Editing a nanobody against an anti-sigma factor antagonist

A lone aspartate stood out among the mostly hydrophobic and uncharged polar residues of this largely helical site on the anti-sigma factor antagonist of Marinactinospora thermotolerans. Every structure and every verdict on binding here came from computation, not measurement.

Target: MHAPCAHDAPLLVPAPVEIDMDVADEFGRHLTEAIAAGPRRVIVDMTRTVFCDSSGISAIMAAFNRIHAGGPLLCLAAPHPRVRRVLTIVGLDLLMPVHADLDEALTG

Starting nanobody: QVQLQESGGGLVQAGGSLRLSCAASGSISGGYVVTWYRQAPGKQREWVATMLPLGLVEYASSVEGRFTLSRDNAKNTVYLQMNSLKPEDTAVYYCNLVGRGENYWGQGTQVTVSS

The predicted pose of the binder on its target:
């Protein structure tokens, strides 16, 4: 009957192809802005991301830790298998969900 | 199962230092994210610092440069070294450990910084 307008659509934040020192600050700012916009969920769309170093991990980590109680759920979607392995090795997947594909992230 | 107990809190004058400990009843080597939070009366719980299992650490801007998070796996203990303390640091401090399928909280330790 009704589209669930009461469901806030998740806010997608596209991640860079390579999340490194050159772009981590800008990417972190985009995450912070998305969180501040107040959606129920923020999805980092990593479908095009093939590289993420410690600068990228730190940017994501900082954005996550600044979310107050009652703030958005933050998750990562569709990282390249090499990137997913890095996220798992460093333990970032212990802080937030990492979904295998964007469809899983969108359905929550 | 791991149980956590914080200690090291107390009353200190502004500019002083305290070291908080979070002792785990079991091994914490490899695989836990360590986080410290604090909560002052009437305020929301505030994130202080987080360490990923491999040692990458992030601090809240309000404490960066003054606080140092560390882990001693041989003693199954996490430490928060707090230097240059300010009255604004007054709160109950909680440690939190997150592993795969595991989430542990301590009971908290009071830190009071007088001016």
């Amino acid at each position: 009957m009704h589209a669930p307008c009461a469901h806030d659509a998740p806010l997608l934040v596209p991640a860079p192809v390579e999340i490194d020192m050159d772009v981590a600050d800008e990417f972190g700012r985009h995450l912070t802005e998305a969180i501040a916009a107040g959606p129920r969920r923020v999805i980092v769309d990593m479908t095009r991301t093939v590289f993420c170093d410690s600068s990228g991990i730190s940017a994501i980590m900082a954005a996550f830790n600044r979310i107050h109680a009652g703030g958005p759920l933050l998750c990562l979607a569709a990282p390249h298998p090499r990137v997913r392995r890095v996220l798992t090795i460093v333990g970032l997947d212990l802080l937030m969900p990492v979904h295998a594909d964007l469809d899983e992230a969108l359905t929550g | 199962q791991v149980q956590l107990q914080e200690s090291g809190g107390g009353l200190v004058q502004a500019g002083g230092s305290l070291r908080l400990s979070c002792a785990a009843s079991g091994s914490i080597s490899g695989g836990y994210v360590v986080t410290w939070y604090r909560q002052a009366p009437g305020k929301q719980r505030e994130w202080v610092a987080t360490m990923l299992p491999l040692g990458l650490v992030e601090y809240a801007s309000s404490v960066e440069g003054r606080f140092t998070l560390s882990r001693d796996n041989a003693k199954n203990t996490v430490y928060l070294q707090m230097n240059s303390l300010k009255p604004e640091d007054t709160a109950v401090y909680y440690c939190n450990l997150v592993g795969r399928g595991e989430n542990y909280w301590g009971q908290g330790t009071q830190v009071t910084v007088s001016s």

Numbering runs sequentially along each chain, not by an antibody scheme, and residues are the nanobody's unless assigned to the target. At the start, CDR2 lay across target Ile57, Met61, Ile89 and Val90. Val33 in CDR1 rested on target Leu94 and Leu95, and Arg100 in CDR3 formed a salt bridge with target Asp93. Each mutant was made from the running best and compared with it.

(1) The mutant with p.Ile28Val, p.Gly31Arg and p.Leu56Ile ranked better and became the running best. In CDR1, Gly31 had only grazed target Leu94, whereas arginine formed a salt bridge with target Asp93 and a hydrogen bond to the target's Thr88 backbone. Ile56 in CDR2 added target Val90 to its contacts with target Ile57 and Met61. Position 28 stayed off the interface. The new charge pair was a plausible, though not isolated, cause.

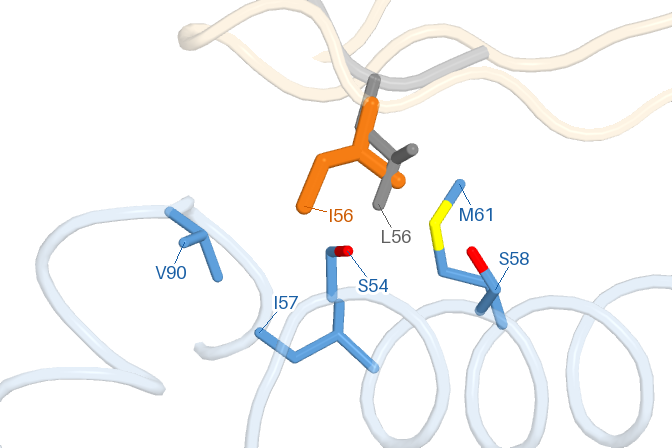
The p.Leu56Ile edit beside target Ile57, Met61 and Val90, with the old side chain gray, the new one orange and target residues blue. In every panel, a dashed line is a polar contact in that particular model; a bond that most other predictions lack is treated as absent in the text.

(2) Together, p.Pro53Met and p.Glu58Val in CDR2 were predicted to improve binding, and both were kept. Pro53 had rested on target Gly91 and Leu94; methionine lay against target Ile89 and Val90 and made a backbone-to-backbone hydrogen bond with the latter, perhaps using the amide hydrogen that proline lacks. Val58 gave up glutamate's hydrogen bond to target Ser58 but packed against it and target Met61, a largely nonpolar setting that may suit valine.

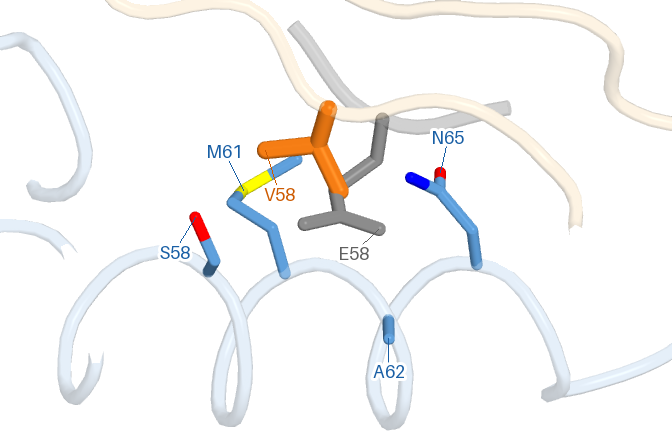
The p.Glu58Val edit near target Ser58 and Met61.

(3) The calculation favored p.Ile56Leu with p.Gly99Gln, giving a new running best. Ile56 by now touched only target Val90, and the restored leucine reached target Ile57 as well. In CDR3, Gly99 had skimmed target Leu94, while glutamine made no lasting contact. Framework Trp47 also gained target Ala62. Fuller hydrophobic packing may have helped.

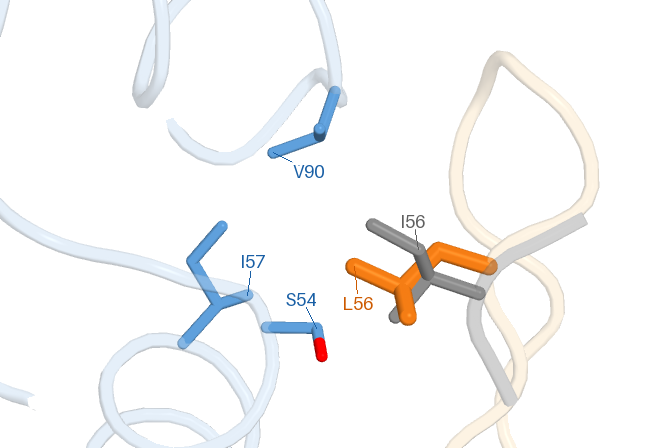
The p.Ile56Leu edit near target Ile57 and Val90.

(4) With p.Tyr32Phe and p.Leu56Ala, the nanobody was expected to be a far weaker binder, and the pair was discarded. Position 32 in CDR1 only brushed target Leu94 with either ring. Ala56 kept target Val90 but lost target Ile57, suggesting that a methyl group was too short to span them.

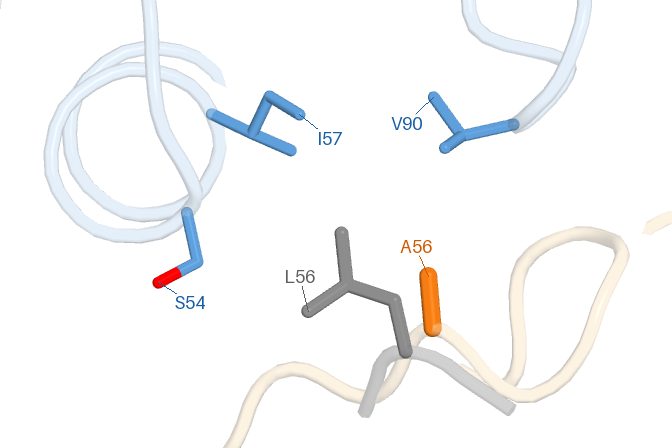
The p.Leu56Ala edit near target Ile57 and Val90.

(5) The mutant carrying p.Arg31Asn and p.Leu52Met ranked far worse and was dropped. Short, neutral asparagine lost the salt bridge to target Asp93, the hydrogen bond to target Thr88 and most contact with target Leu94. Met52 in CDR2 preserved leucine's packing on target Met61 and Val90 and added target Leu92, so the missing arginine seemed the likelier cause.

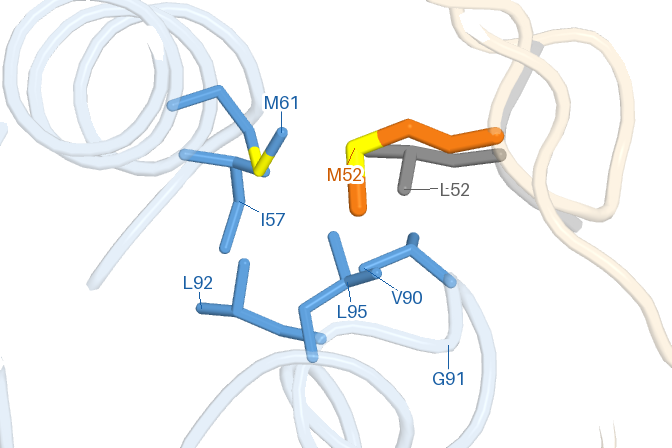
The p.Leu52Met edit among target Met61, Val90 and Leu92.

(6) Combining p.Leu54Pro and p.Leu56Tyr was predicted to impair binding severely, so the running best stood. Proline, in CDR2, lost Leu54's contact with target Ile89, and neighboring Met53 lost its backbone hydrogen bond to target Val90. Tyr56 retained target Ile57 and Val90 and added target Ser54. Proline may have distorted the loop, although the bulkier tyrosine could also have contributed.

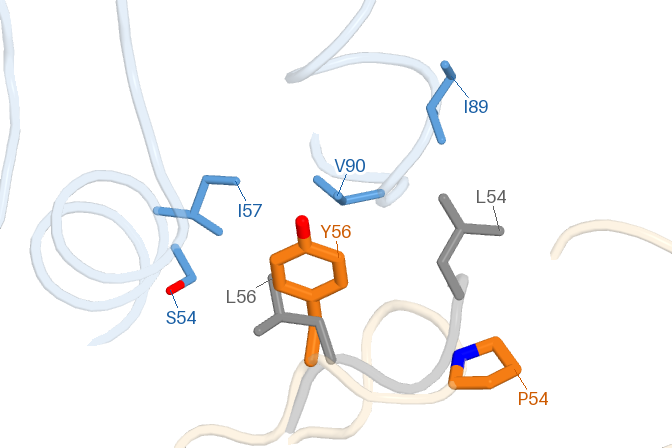
The p.Leu56Tyr and p.Leu54Pro edits near target Ser54, Ile57, Ile89 and Val90.

(7) The pair p.Arg31Glu and p.Met53Val was strongly disfavored by the calculation and was not kept. Glutamate lost arginine's bonds to target Thr88 and Asp93 and put a like charge near that aspartate, where repulsion was plausible. Val53 maintained the backbone bond and packing with target Val90, though Leu56 slipped off that residue and Val33 off target Leu94.

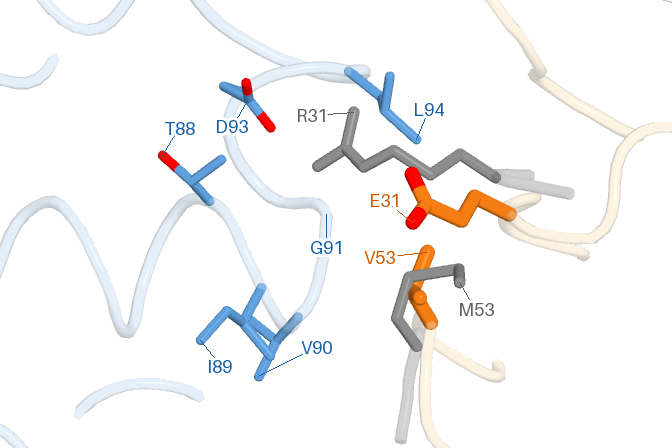
The p.Met53Val and p.Arg31Glu edits near target Thr88, Val90 and Asp93.

(8) A mutant with p.Tyr32Arg and p.Leu56Gln was expected to be a weaker binder and was set aside. Position 32 remained marginal. Gln56 hydrogen-bonded to target Ser58 and the target's Ser54 backbone and still touched target Ile57, but lost target Val90. Polar bonds, which compete with water, apparently did not make up for leucine's packing.

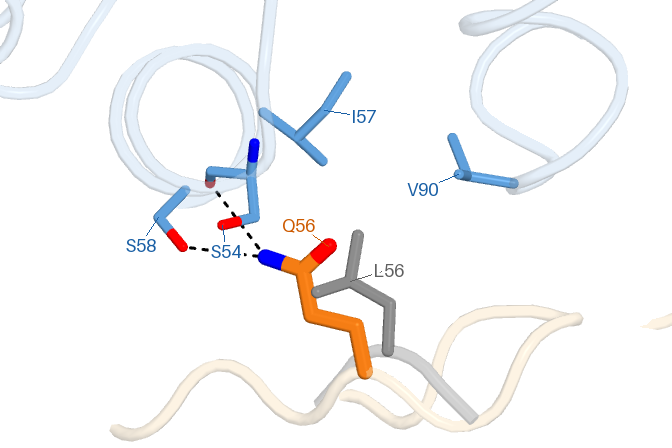
The p.Leu56Gln edit near target Ser54, Ile57, Ser58 and Val90.

(9) Introducing p.Tyr32Gln, p.Val34Arg and p.Asn103Ser left predicted binding about unchanged, and none was carried forward. Glutamine skimmed target Leu94 as tyrosine had. Position 34 in CDR1 and position 103 in CDR3 had no lasting target contact before or after, which fitted the flat result.

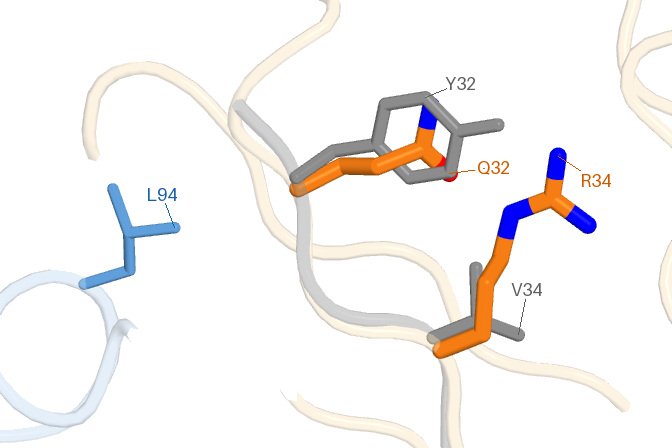
The p.Tyr32Gln and p.Val34Arg edits, shown with target Leu94.

(10) The mutant with p.Leu54His and p.Arg100Gly ranked about level with the running best, which stayed in place. Histidine lay against target Ile89 as leucine had, so this position seemed not to require an aliphatic side chain. Arg100 no longer held its original salt bridge and, like the glycine replacing it, only grazed target Leu94.

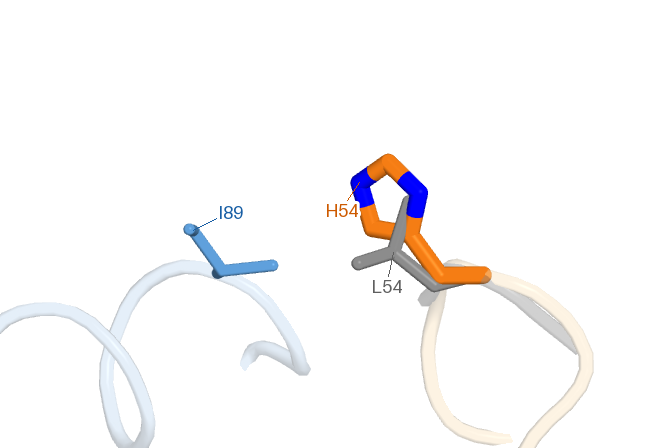
The p.Leu54His edit beside target Ile89.

(11) For p.Leu52Tyr with p.Leu54Lys, the calculation predicted much weaker binding, and both were dropped. Lys54 still met target Ile89. Tyr52 kept target Met61 but exchanged target Val90 for Leu95. Meanwhile Val33, Thr50 and Leu56 lost target Leu94, Met61 and Ile57, respectively, as though the ring had wedged the surfaces apart.

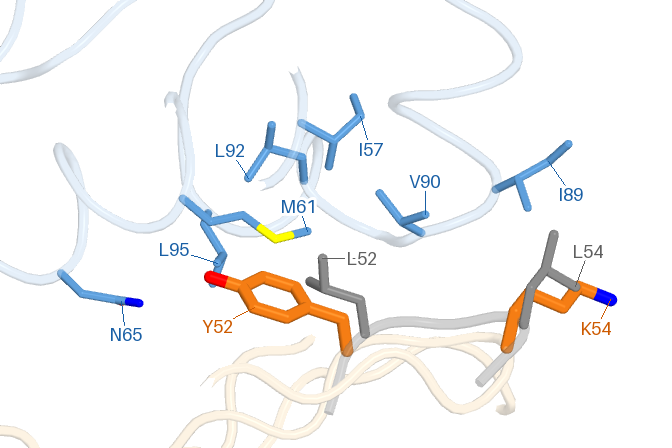
The p.Leu52Tyr and p.Leu54Lys edits near target Met61, Ile89, Val90 and Leu95.

(12) The triple mutant p.Tyr32Phe, p.Thr50Tyr and p.Leu52Trp ranked far worse and was discarded. It could not be placed reliably on the target, so its contacts were unknown. Thr50 and Leu52 in CDR2 had both leaned on target Met61, and large rings there may have overcrowded the interface.

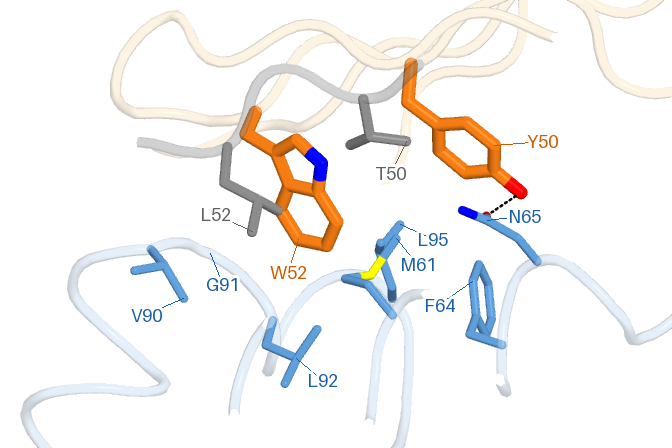
The p.Leu52Trp and p.Thr50Tyr edits near target Met61, Asn65 and Val90.

(13) Pairing p.Arg31Asp with p.Thr50Val was predicted to impair binding greatly, leaving the running best unchanged. Valine, similar in shape to threonine, maintained contact with target Met61. Asp31 lost the bonds to target Thr88 and Asp93 and merely brushed target Leu94. Since neutral asparagine had also accompanied a large drop, losing arginine probably mattered even without repulsion.

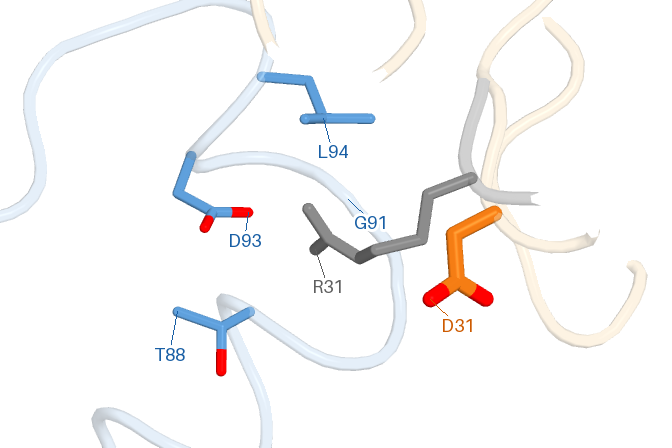
The p.Arg31Asp edit near target Thr88, Asp93 and Leu94.

(14) The calculation heavily disfavored p.Leu52Asp with p.Val98Tyr, and neither was retained. No trustworthy binding arrangement emerged. Leu52 had packed against target Met61 and Val90, and Val98 in CDR3 against target Leu94 and Leu95. Burying a charge in the first patch or forcing a ring into the second could each have been costly.

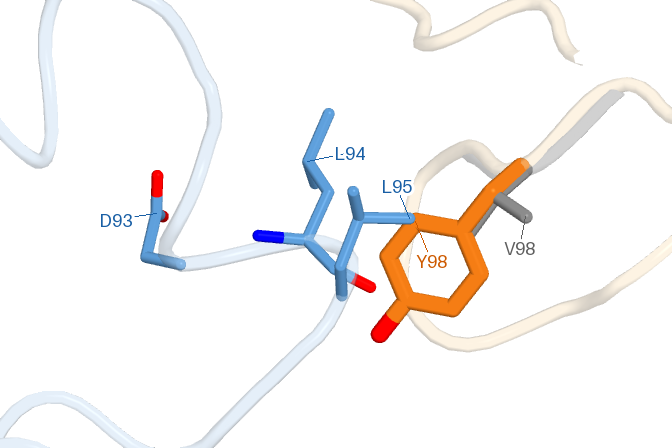
The p.Val98Tyr edit, laid onto the earlier design's pose, near target Asp93, Leu94 and Leu95.

(15) With p.Met53Tyr and p.Val98Ser, the mutant ranked worse and was set aside. Tyrosine preserved methionine's packing and backbone bond with target Val90. Small, polar serine hardly reached target Leu94 and Leu95, so the loss of valine's hydrophobic cover was the more evident explanation.

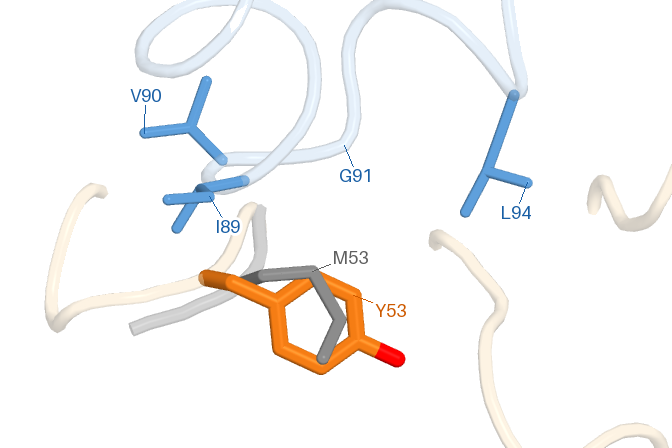
The p.Met53Tyr edit near target Ile89, Val90 and Gly91.

(16) The mutant bearing p.Met53Phe and p.Val58Ser was expected to be a much weaker binder and was dropped. Its placement was too uncertain to read contacts from. Because the similar tyrosine had held target Val90 from position 53, suspicion fell more on removing Val58's packing against target Ser58 and Met61, though this was not tested alone.

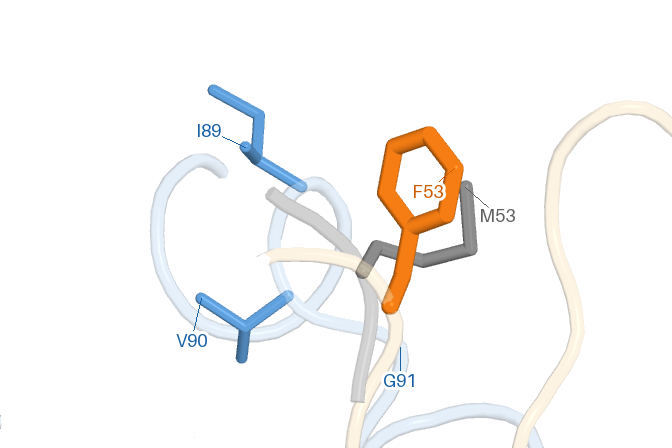
The p.Met53Phe edit near target Ile89, Val90 and Gly91.

(17) Finally, p.Tyr32Gln with p.Val57Pro was favored by the calculation and became the running best. Position 32 still only skimmed target Leu94, and position 57 in CDR2 made no steady contact as either residue. Met53 gained target Gly91, but contacts explained little here. Gln32 had appeared in a neutral mutant, so proline may have helped by stiffening CDR2.

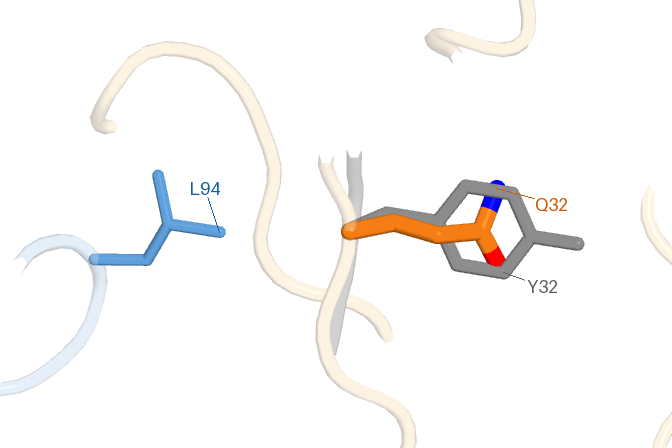
The p.Tyr32Gln edit beside target Leu94.

Mutant 17 was the overall best, ranking far better than the start, with a confidently predicted interface. It carried p.Ile28Val, p.Gly31Arg, p.Tyr32Gln, p.Pro53Met, p.Val57Pro, p.Glu58Val and p.Gly99Gln.

Final nanobody: QVQLQESGGGLVQAGGSLRLSCAASGSVSGRQVVTWYRQAPGKQREWVATMLMLGLPVYASSVEGRFTLSRDNAKNTVYLQMNSLKPEDTAVYYCNLVQRGENYWGQGTQVTVSS

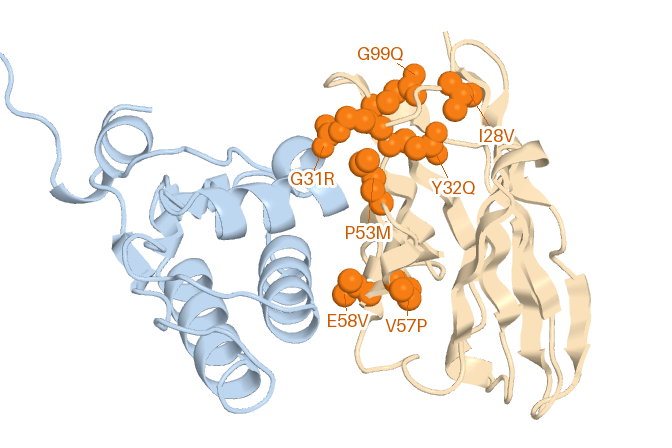
The final complex, with the target pale blue, the nanobody pale orange and side chains that differ from the start as orange spheres.

The predictions favored a hydrophobic interface with a charged anchor: arginine at 31, reaching target Asp93 and the Thr88 backbone. They favored moderately sized nonpolar side chains elsewhere, with Leu52 on target Met61 and Val90, Leu56 spanning target Ile57 and Val90, Val58 on target Ser58 and Met61, and Val33 and Val98 over target Leu94 and Leu95. Met53 supplied packing and a backbone bond to target Val90, while Thr50 and Trp47 covered target Met61, Ala62 and Asn65. Positions 32, 34, 100 and 103 appeared more permissive, as did histidine at 54.

Edits were always tested in combination, so individual blame remained an inference. With that caution, the predictions argued against acidic or short residues at 31, large rings at 50, 52 or 98, charge at 52, proline at 54, alanine, glutamine or tyrosine at 56, and serine at 58 or 98.